# Designing a nanobody against 7,8-dihydroneopterin aldolase, mutation by mutation

The target is 7,8-dihydroneopterin aldolase from *Pelagibaculum spongiae*; the binder is a nanobody. Residues are numbered sequentially along each chain as shown.

Target sequence: MSDTVFIHDLQFPAIIGIMDHERLQRQTVSMDIEFTTDISKAAASGNIEDTVSYAEVAERVTELAQNGEYLLVESLAEDSAQLILQSYSAIEQVTIKVAKPDILPNAGAVGVKIERRR

Starting nanobody: EVQLVESGGGLVQAGESLRLSCAASGSTSDIIVSGWYRQPPGKQREGVAAILFSGRTNYAESVKGRFAISKANAKNTVYLQMNSLRPEDTAVYYCKVHKGFKDYWGQGTQVTVSS

The two are predicted to dock like this:
């Protein structure tokens, strides 16, 4: 399966990081999420129930990040992948990028990108 | 809907231990975070410990090294082991779970630590 569904630059405030100011103040988290799924059935039927809802995936990952108070972007990425794969049996592979766009003055963002398979 | 039943509170002396339990029933699939909060006398409710669906934990600084949160997924139960208790740990302790963008709270259990 080579088709992917993507969510690009999903942004929300969250507690993330190990520094004292990061534990006390929410900062912007940016995520990219891609997952492989079979889109041919939904394309043929026009039925939204034949595909994985990217809106639901985005909401659930945001909910996780905003309630998890993660120390590491690596941990948020890993748990997000685990959540998606456990929740949606139709998803075979997911790629997650978690970034902090505001942490370094001289960089656009810093973060981690992972790929996980069923 | 999730229902929470807390147990294990009581009166103890400083230095002793208690173990709180929070049994969840109802629609318990998809709980993403379970945790313990406490409300000391005359103060606002504060977070104590949380455990994520993945097993990751976090703790308030004031309890690190003394308290341990754990869960038994087969029993839908979350535990808080409280060691080396201090008078300032005196509070009503509340269990909370987060599911489906909604918080569910227990009734609270009193923990009193005498010096």
């Amino acid at each position: 399966m080579s088709d992917t569904v993507f969510i690009h630059d999903l942004q929300f405030p969250a507690i993330i990081g190990i520094m004292d100011h990061e534990r006390l103040q929410r900062q912007t988290v940016s995520m990219d999420i891609e997952f492989t799924t079979d889109i041919s059935k939904a394309a043929a039927s026009g039925n939204i129930e034949d595909t994985v809802s990217y809106a639901e995936v985005a909401e659930r990952v945001t909910e996780l990040a905003q309630n998890g108070e993660y120390l590491l972007v690596e941990s948020l990425a890993e748990d997000s992948a685990q959540l998606i794969l456990q929740s949606y049996s139709a998803i075979e592979q997911v790629t997650i990028k978690v970034a902090k766009p505001d942490i370094l003055p001289n960089a656009g963002a810093v973060g981690v990108k992972i790929e996980r398979r069923r | 809907e999730v229902q929470l039943v807390e147990s294990g509170g009581g009166l103890v002396q400083a230095g002793e231990s208690l173990r709180l339990s929070c049994a969840a029933s109802g629609s318990t699939s998809d709980i993403i975070v379970s945790g313990w909060y406490r409300q000391p006398p005359g103060k606002q409710r504060e977070g104590v410990a949380a455990i994520l669906f993945s097993g990751r934990t976090n703790y308030a600084e004031s309890v690190k090294g003394r308290f341990a949160i754990s869960k038994a997924n087969a029993k839908n139960t979350v535990y808080l082991q409280m060691n080396s208790l201090r008078p300032e740990d005196t509070a009503v302790y509340y269990c909370k779970v987060h599911k489906g963008f909604k918080d569910y709270w227990g009734q609270g259990t009193q923990v009193t630590v005498s010096s």

The structures and the changes in binding described here were all computed by a model from predicted interfaces; none was measured.

## R56Q

The first design changed Arg56, in the nanobody's CDR2. In the starting design, which served as the first baseline, this residue packed on the target's Tyr70 and Ser75, hydrogen-bonded to Ser75 and formed a salt bridge with Asp79. Glutamine is polar but uncharged.

Predicted affinity decreased by a large margin, and the baseline stayed as it was. The model did not settle on a convincing arrangement for Gln56, so there are no new contacts to read. The likely problem is the lost positive charge, since glutamine cannot form a salt bridge with Asp79.

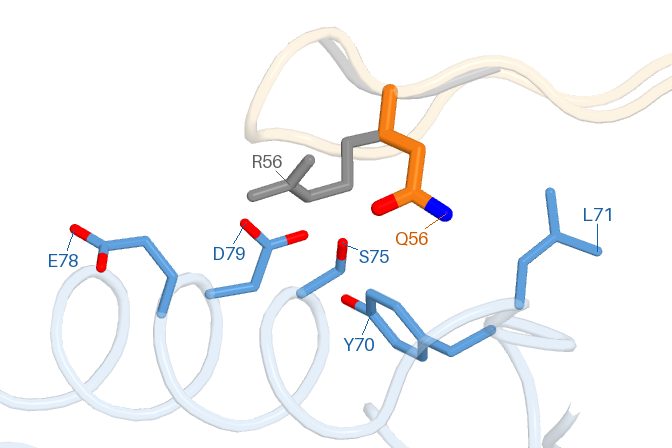
R56Q modelled onto the earlier design's pose, with the old side chain in gray, the new one in orange and target residues including Tyr70, Ser75 and Asp79 in blue. The close-ups each come from a single predicted structure, whose polar contacts are dashed; the text goes by what most predictions agree on, which may be fewer bonds.

## F53L

Phe53, also in CDR2, packed on the target's Leu64, Asp79, Gln82 and Leu83. Leucine kept the position greasy but replaced the aromatic ring with a smaller side chain.

This design came out far behind in the prediction, and the baseline was kept. Leu53 had no reliable predicted placement. A plausible reading is that leucine was too small to replace the ring's packing.

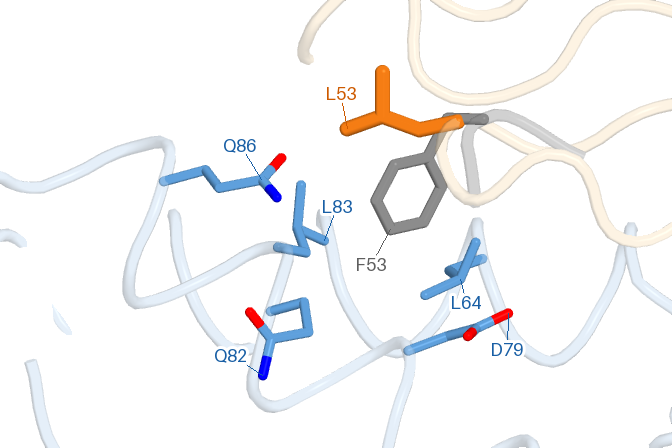
F53L beside the target's Leu64, Asp79, Gln82 and Leu83.

## H98L

His98, in CDR3, hydrogen-bonded to the target's Glu63 and packed on Glu63 and Asn67. Leucine can pack, but its side chain cannot hydrogen-bond.

The model called this design much less likely to bind, so the baseline did not move. It gave no dependable view of Leu98's contacts. Losing a polar partner for Glu63 probably hurt.

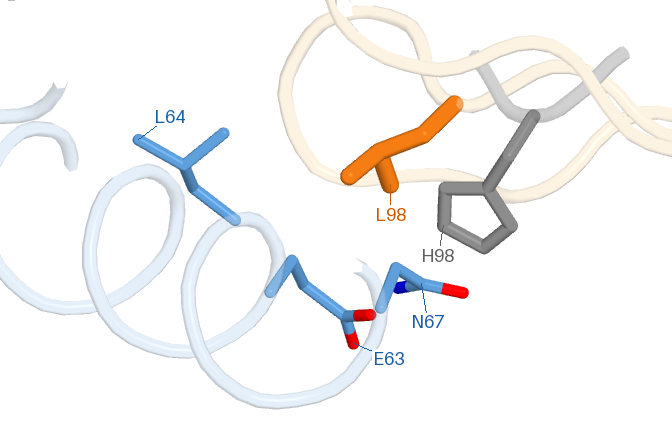
H98L beside the target's Glu63, Leu64 and Asn67.

## D30N and H98T

Two mutations came together here. Asp30, in CDR1, formed a salt bridge with the target's Arg60 and became asparagine, which is neutral. His98, with its contacts to Glu63 and Asn67, became threonine, which is smaller but still polar.

There was a large predicted loss, and the baseline remained in place. Neither new residue was placed with confidence. The pair removed a charge and a ring at once, so the loss cannot be assigned to either mutation.

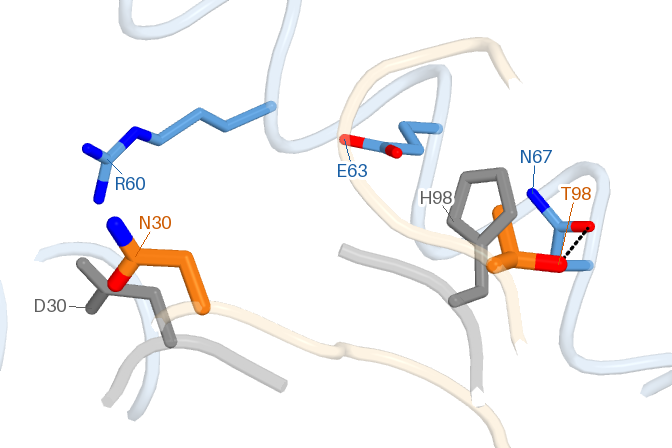
D30N and H98T with the target's Arg60, Glu63 and Asn67.

## F101Q

Phe101, in CDR3, packed on the target's Glu59 and Glu63, while its backbone hydrogen-bonded to Glu63. Glutamine exchanged the ring for a flexible polar side chain.

Predicted binding was essentially unchanged, and the baseline was retained. Gln101 hydrogen-bonded to Glu59, and the backbone hydrogen bond to Glu63 survived. The new polar contact may have made up for the lost packing.

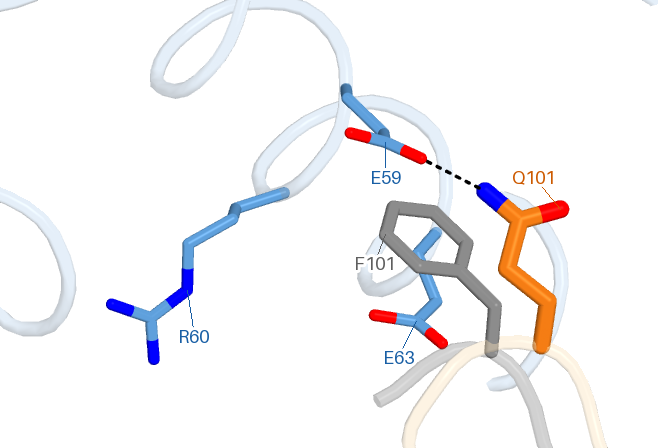
F101Q beside the target's Glu59, Arg60 and Glu63.

## L52F and N58Q

This design changed two CDR2 residues. Leu52 packed on the target's Gly68 and Tyr70, and became the larger, aromatic phenylalanine. Asn58 hydrogen-bonded to the backbone of Gly68, and became glutamine, which is one carbon longer.

Predicted affinity increased, and the double mutant became the new baseline. Phe52 still packed on Gly68 and Tyr70. Gln58 now hydrogen-bonded to the backbone of Glu69 and Leu71, and packed on Tyr70 and Leu71. Elsewhere, Ile32 gained packing on Leu64, while Asp30 lost its salt bridge with Arg60 and Arg56 lost its contact with Tyr70 and its hydrogen bond to Ser75. Glutamine's extra length may explain its new partners, but the gain belongs to the pair.

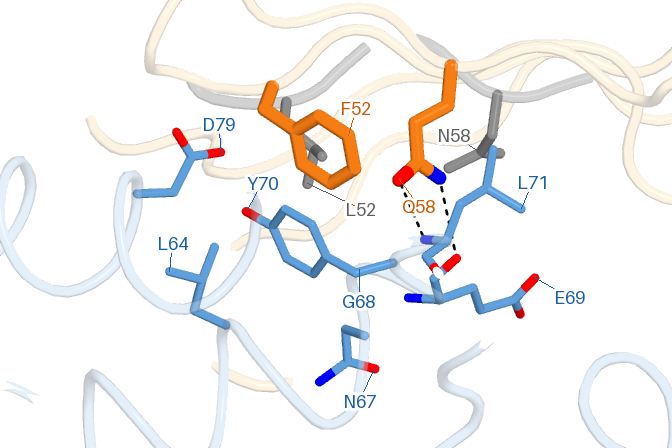
L52F and N58Q around the target's Gly68, Glu69, Tyr70 and Leu71.

## F52V

The newly introduced Phe52, packed on the target's Gly68 and Tyr70, was replaced by valine, which is hydrophobic but much smaller.

The design fell far behind in the prediction, so Phe52 stayed. Val52 made only marginal contact with Leu64, Tyr70 and Asp79. Asp30 regained its salt bridge with Arg60, but Gln58 lost its packing on Tyr70 and its hydrogen bond to the backbone of Leu71. Valine was probably too small to cover this patch.

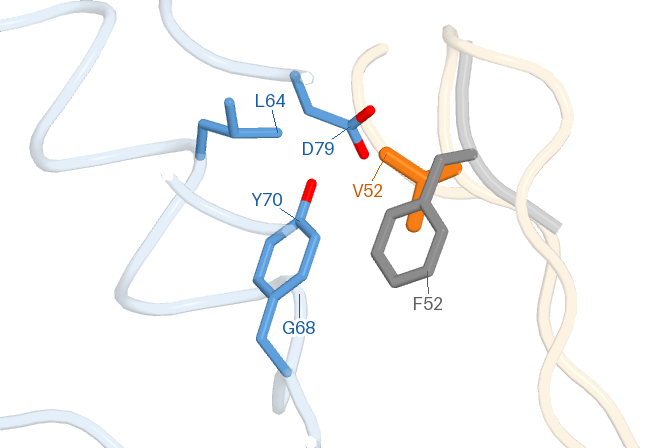
F52V beside the target's Leu64, Gly68, Tyr70 and Asp79.

## I32V and F53Y

Ile32, in CDR1, packed on the target's Glu63 and Leu64, and became the slightly smaller valine. Phe53, on Leu64, Asp79, Gln82 and Leu83, became tyrosine, which keeps the ring and adds a hydroxyl.

Predicted binding was greatly reduced, and neither mutation was carried forward. Val32 kept only faint contact with Glu63 and Leu64. Tyr53 hydrogen-bonded to the backbone of Asp79 and Leu83 but no longer packed on Gln82. The contacts don't settle which mutation mattered, or why the added hydrogen bonds did not compensate.

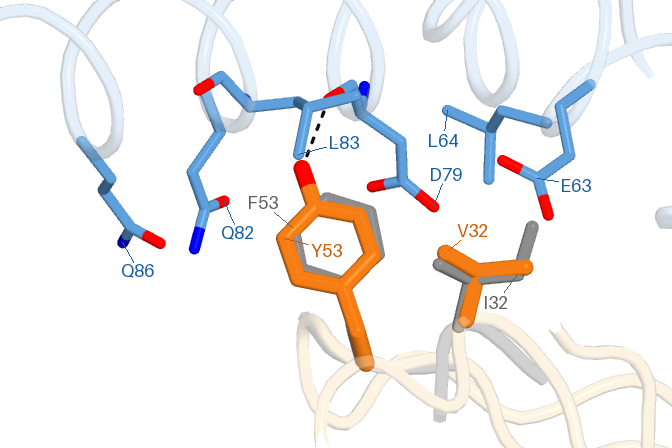
I32V and F53Y with the target's Glu63, Leu64, Asp79, Gln82 and Leu83.

## D103N

Asp103, in CDR3, lay at the edge of the interface, just reaching the target's Asn67. Asparagine is nearly the same size but has no negative charge.

The model judged this design more likely to bind, and Asn103 joined the baseline. Its contact with Asn67 was as slight as before, so the contacts don't explain the gain. One possibility is that removing a negative charge suited a surface that includes the acidic Glu59 and Glu63.

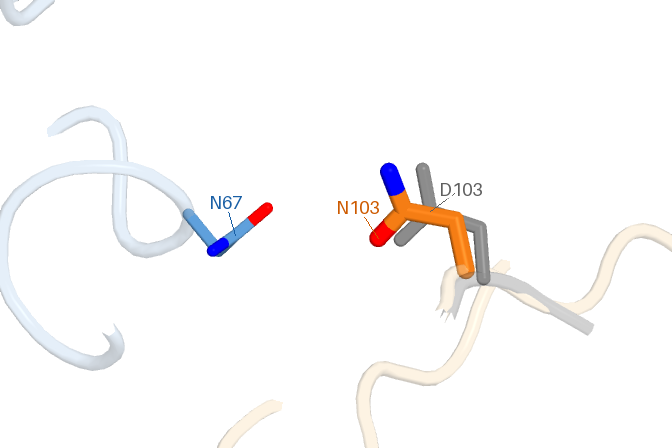
D103N beside the target's Asn67.

## H98L on the new baseline

Leucine was tried again at position 98, now in the improved background. Here His98 hydrogen-bonded to both Glu63 and Asn67 of the target, and packed on both.

Once more there was a large predicted loss, and His98 stayed. This time the model placed the leucine: it still packed on Glu63 and Asn67 but made no hydrogen bonds. Tyr37's hydrogen bond to Glu69 and the one from Phe101's backbone to Glu63 also disappeared, while Asp30 regained its salt bridge with Arg60. Packing alone seems not to have been enough here.

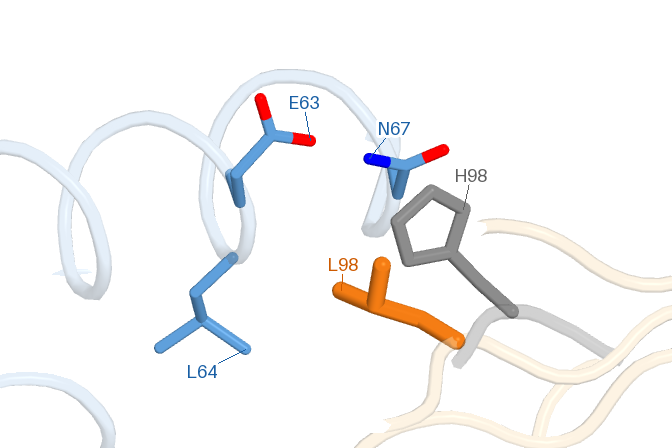
H98L in the updated design, beside the target's Glu63, Leu64 and Asn67.

## F52H

Phe52, still packed on the target's Gly68 and Tyr70, became histidine, a smaller and more polar aromatic residue.

Predicted affinity decreased, though less severely than with valine, and the baseline held. His52 packed on Tyr70 and hydrogen-bonded to the backbone of Gly68. Gln58, however, lost its packing on Tyr70 and its hydrogen bond to the backbone of Leu71. The new polar contact apparently did not repay the reduced packing.

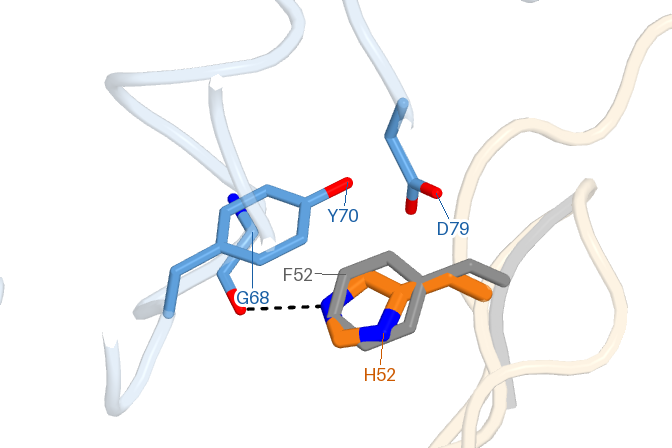
F52H beside the target's Gly68, Tyr70 and Asp79.

## F52K and S54K

Two lysines entered CDR2 together. One replaced Phe52 on Gly68 and Tyr70; the other replaced Ser54, which hydrogen-bonded to the target's Asp79.

The prediction put this design far behind, and the baseline was unchanged. Neither lysine had a trustworthy position. Exchanging an aromatic ring for a charged chain probably suited the Tyr70 patch poorly, but the separate effects are unknown.

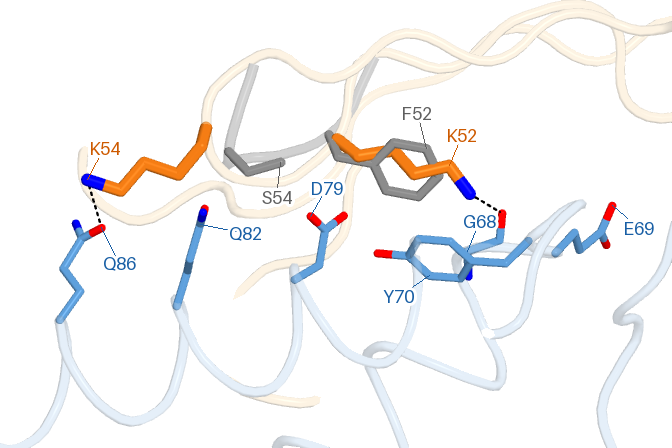
F52K and S54K near the target's Gly68, Tyr70, Asp79 and Gln82.

## S54T and Q58R

Ser54, hydrogen-bonded to the target's Asp79, became threonine, which adds a methyl group. Gln58, which hydrogen-bonded to the backbone of Glu69 and Leu71 and packed on Tyr70 and Leu71, became the positively charged arginine.

Predicted binding dropped sharply, and both original residues were kept. Thr54 held its hydrogen bond to Asp79 and also packed on Asp79 and Gln82. Arg58 formed a salt bridge with Glu69, but sat close to the target's Arg23. Repulsion between those like charges may have contributed, although the pair leaves the cause open.

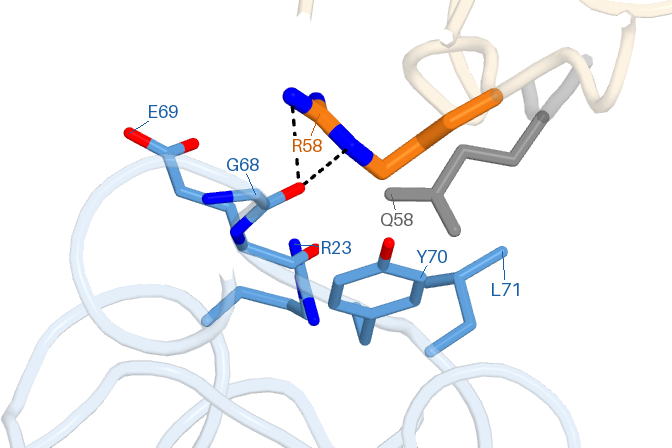
Q58R among the target's Arg23, Gly68, Glu69, Tyr70 and Leu71.

## V33G and F101M

Val33, in CDR1, just grazed the target's Asn67 and became glycine, which has no side chain beyond a hydrogen. Phe101, packed on Glu59 and Glu63, became methionine, which is flexible and not aromatic.

The design was much less likely to bind, by the model, and the baseline stood. Neither replacement had a clear predicted placement. Both mutations removed hydrophobic bulk or aromaticity, and their shares in the loss cannot be separated.

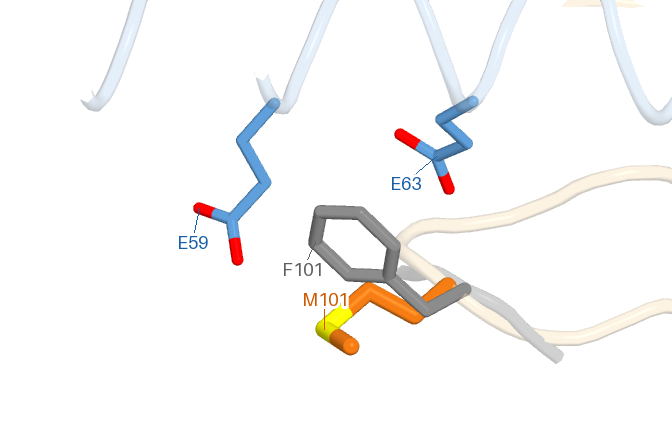
F101M modelled onto the earlier design's pose, beside the target's Glu59 and Glu63.

## F101L and N103L

Phe101, packed on the target's Glu59 and Glu63, became leucine. Asn103, at the edge near Asn67, became leucine too.

A large predicted loss followed, and neither leucine was kept. Leu101 retained the backbone hydrogen bond to Glu63 and packed on that residue, but no longer on Glu59. Leu103 had no stable contact with the target, and His98 lost its hydrogen bond to Glu63. The smaller side chain at 101 may have covered less surface, but the two effects remain entangled.

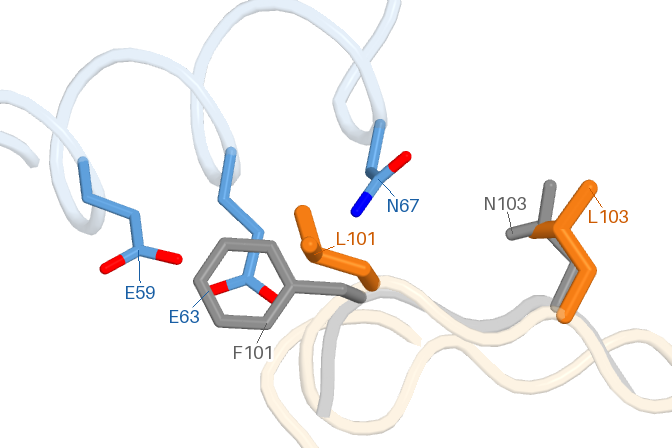
F101L and N103L beside the target's Glu59, Glu63 and Asn67.

## F101W

Phe101 was changed once more, this time to tryptophan, a larger aromatic residue. The phenylalanine had packed on the target's Glu59 and Glu63, with its backbone hydrogen-bonded to Glu63.

This design came out ahead in the prediction and became the new baseline. Trp101 kept those contacts and added packing on Thr62, while Gly100's backbone gained a hydrogen bond to Glu63. The larger ring system probably covered more of the helix surface.

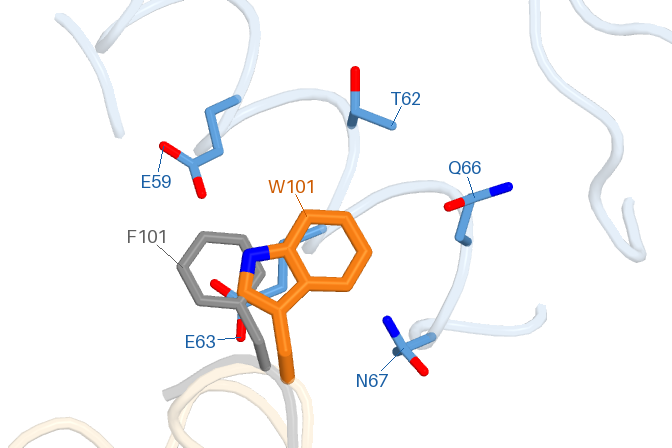
F101W beside the target's Glu59, Thr62, Glu63 and Asn67.

## F53L on the new baseline

Leucine returned at position 53, where Phe53 still packed on the target's Leu64, Asp79, Gln82 and Leu83.

Predicted affinity again fell heavily, and Phe53 was kept. Leu53 made only weak contact with Leu83, and Ile32 lost its packing on Leu64. As before, the smaller side chain probably left the site underfilled.

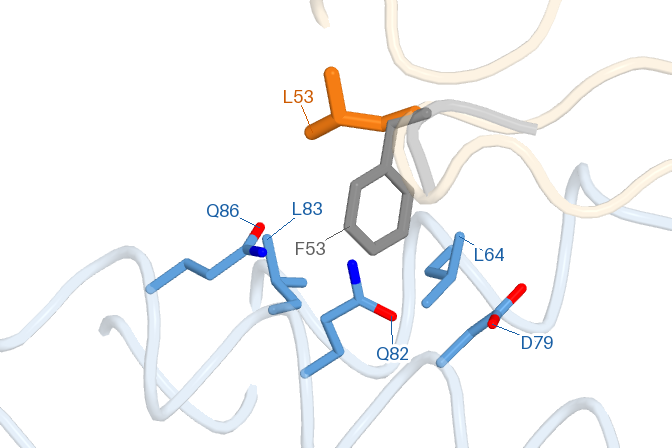
F53L in the updated design, beside the target's Leu64, Asp79, Gln82 and Leu83.

## The best design

The overall best was the F101W design, which also carried L52F, N58Q and D103N. Its predicted binding was far better than that of the starting nanobody.

Final nanobody: EVQLVESGGGLVQAGESLRLSCAASGSTSDIIVSGWYRQPPGKQREGVAAIFFSGRTQYAESVKGRFAISKANAKNTVYLQMNSLRPEDTAVYYCKVHKGWKNYWGQGTQVTVSS

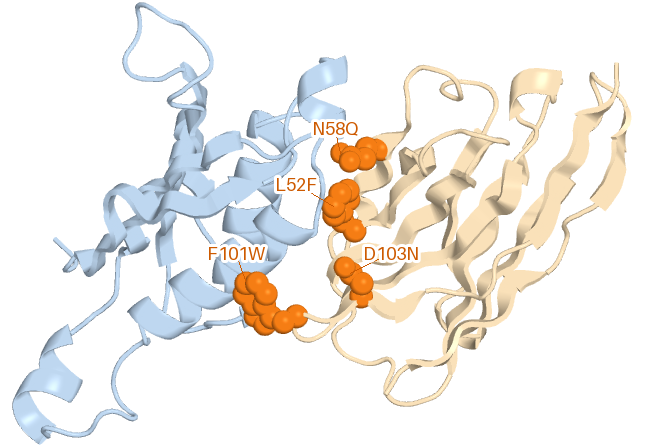
The whole final complex, with the target in pale blue, the nanobody in pale orange and the side chains that differ from the start as orange spheres.

## What this target wants from a binder

The predictions favor a large aromatic residue at three positions. Phe53 fits against Leu64, Asp79, Gln82 and Leu83, and leucine was heavily penalized there twice. Tyrosine also fared badly, but only alongside I32V. Phe52 suits Gly68 and Tyr70 better than valine or histidine did; its advantage over the original leucine was never separated from N58Q. At 101, tryptophan improved on phenylalanine, which glutamine had merely matched in the starting design. Leucine and methionine there were tested only with other mutations.

Polar and charged residues matter around those rings. The predictions favor His98, which can both pack and hydrogen-bond near Glu63 and Asn67, and a positive charge at Arg56 to pair with Asp79. Ser54 and Gln58 are sensible to keep, though each was only ever changed in company. Asparagine is favored over aspartate at 103, for reasons the contacts don't show. Asp30's salt bridge with Arg60 looks less essential, since it was absent from the improved L52F and N58Q design.

What to avoid, then, is shrinking the side chains at 52 and 53, giving up the hydrogen bonds of His98, or neutralizing Arg56. More tentatively, be wary of lysine at 52 and 54 and of arginine at 58, near the target's Arg23. An added hydrogen bond or salt bridge did not reliably make up for what a mutation disturbed.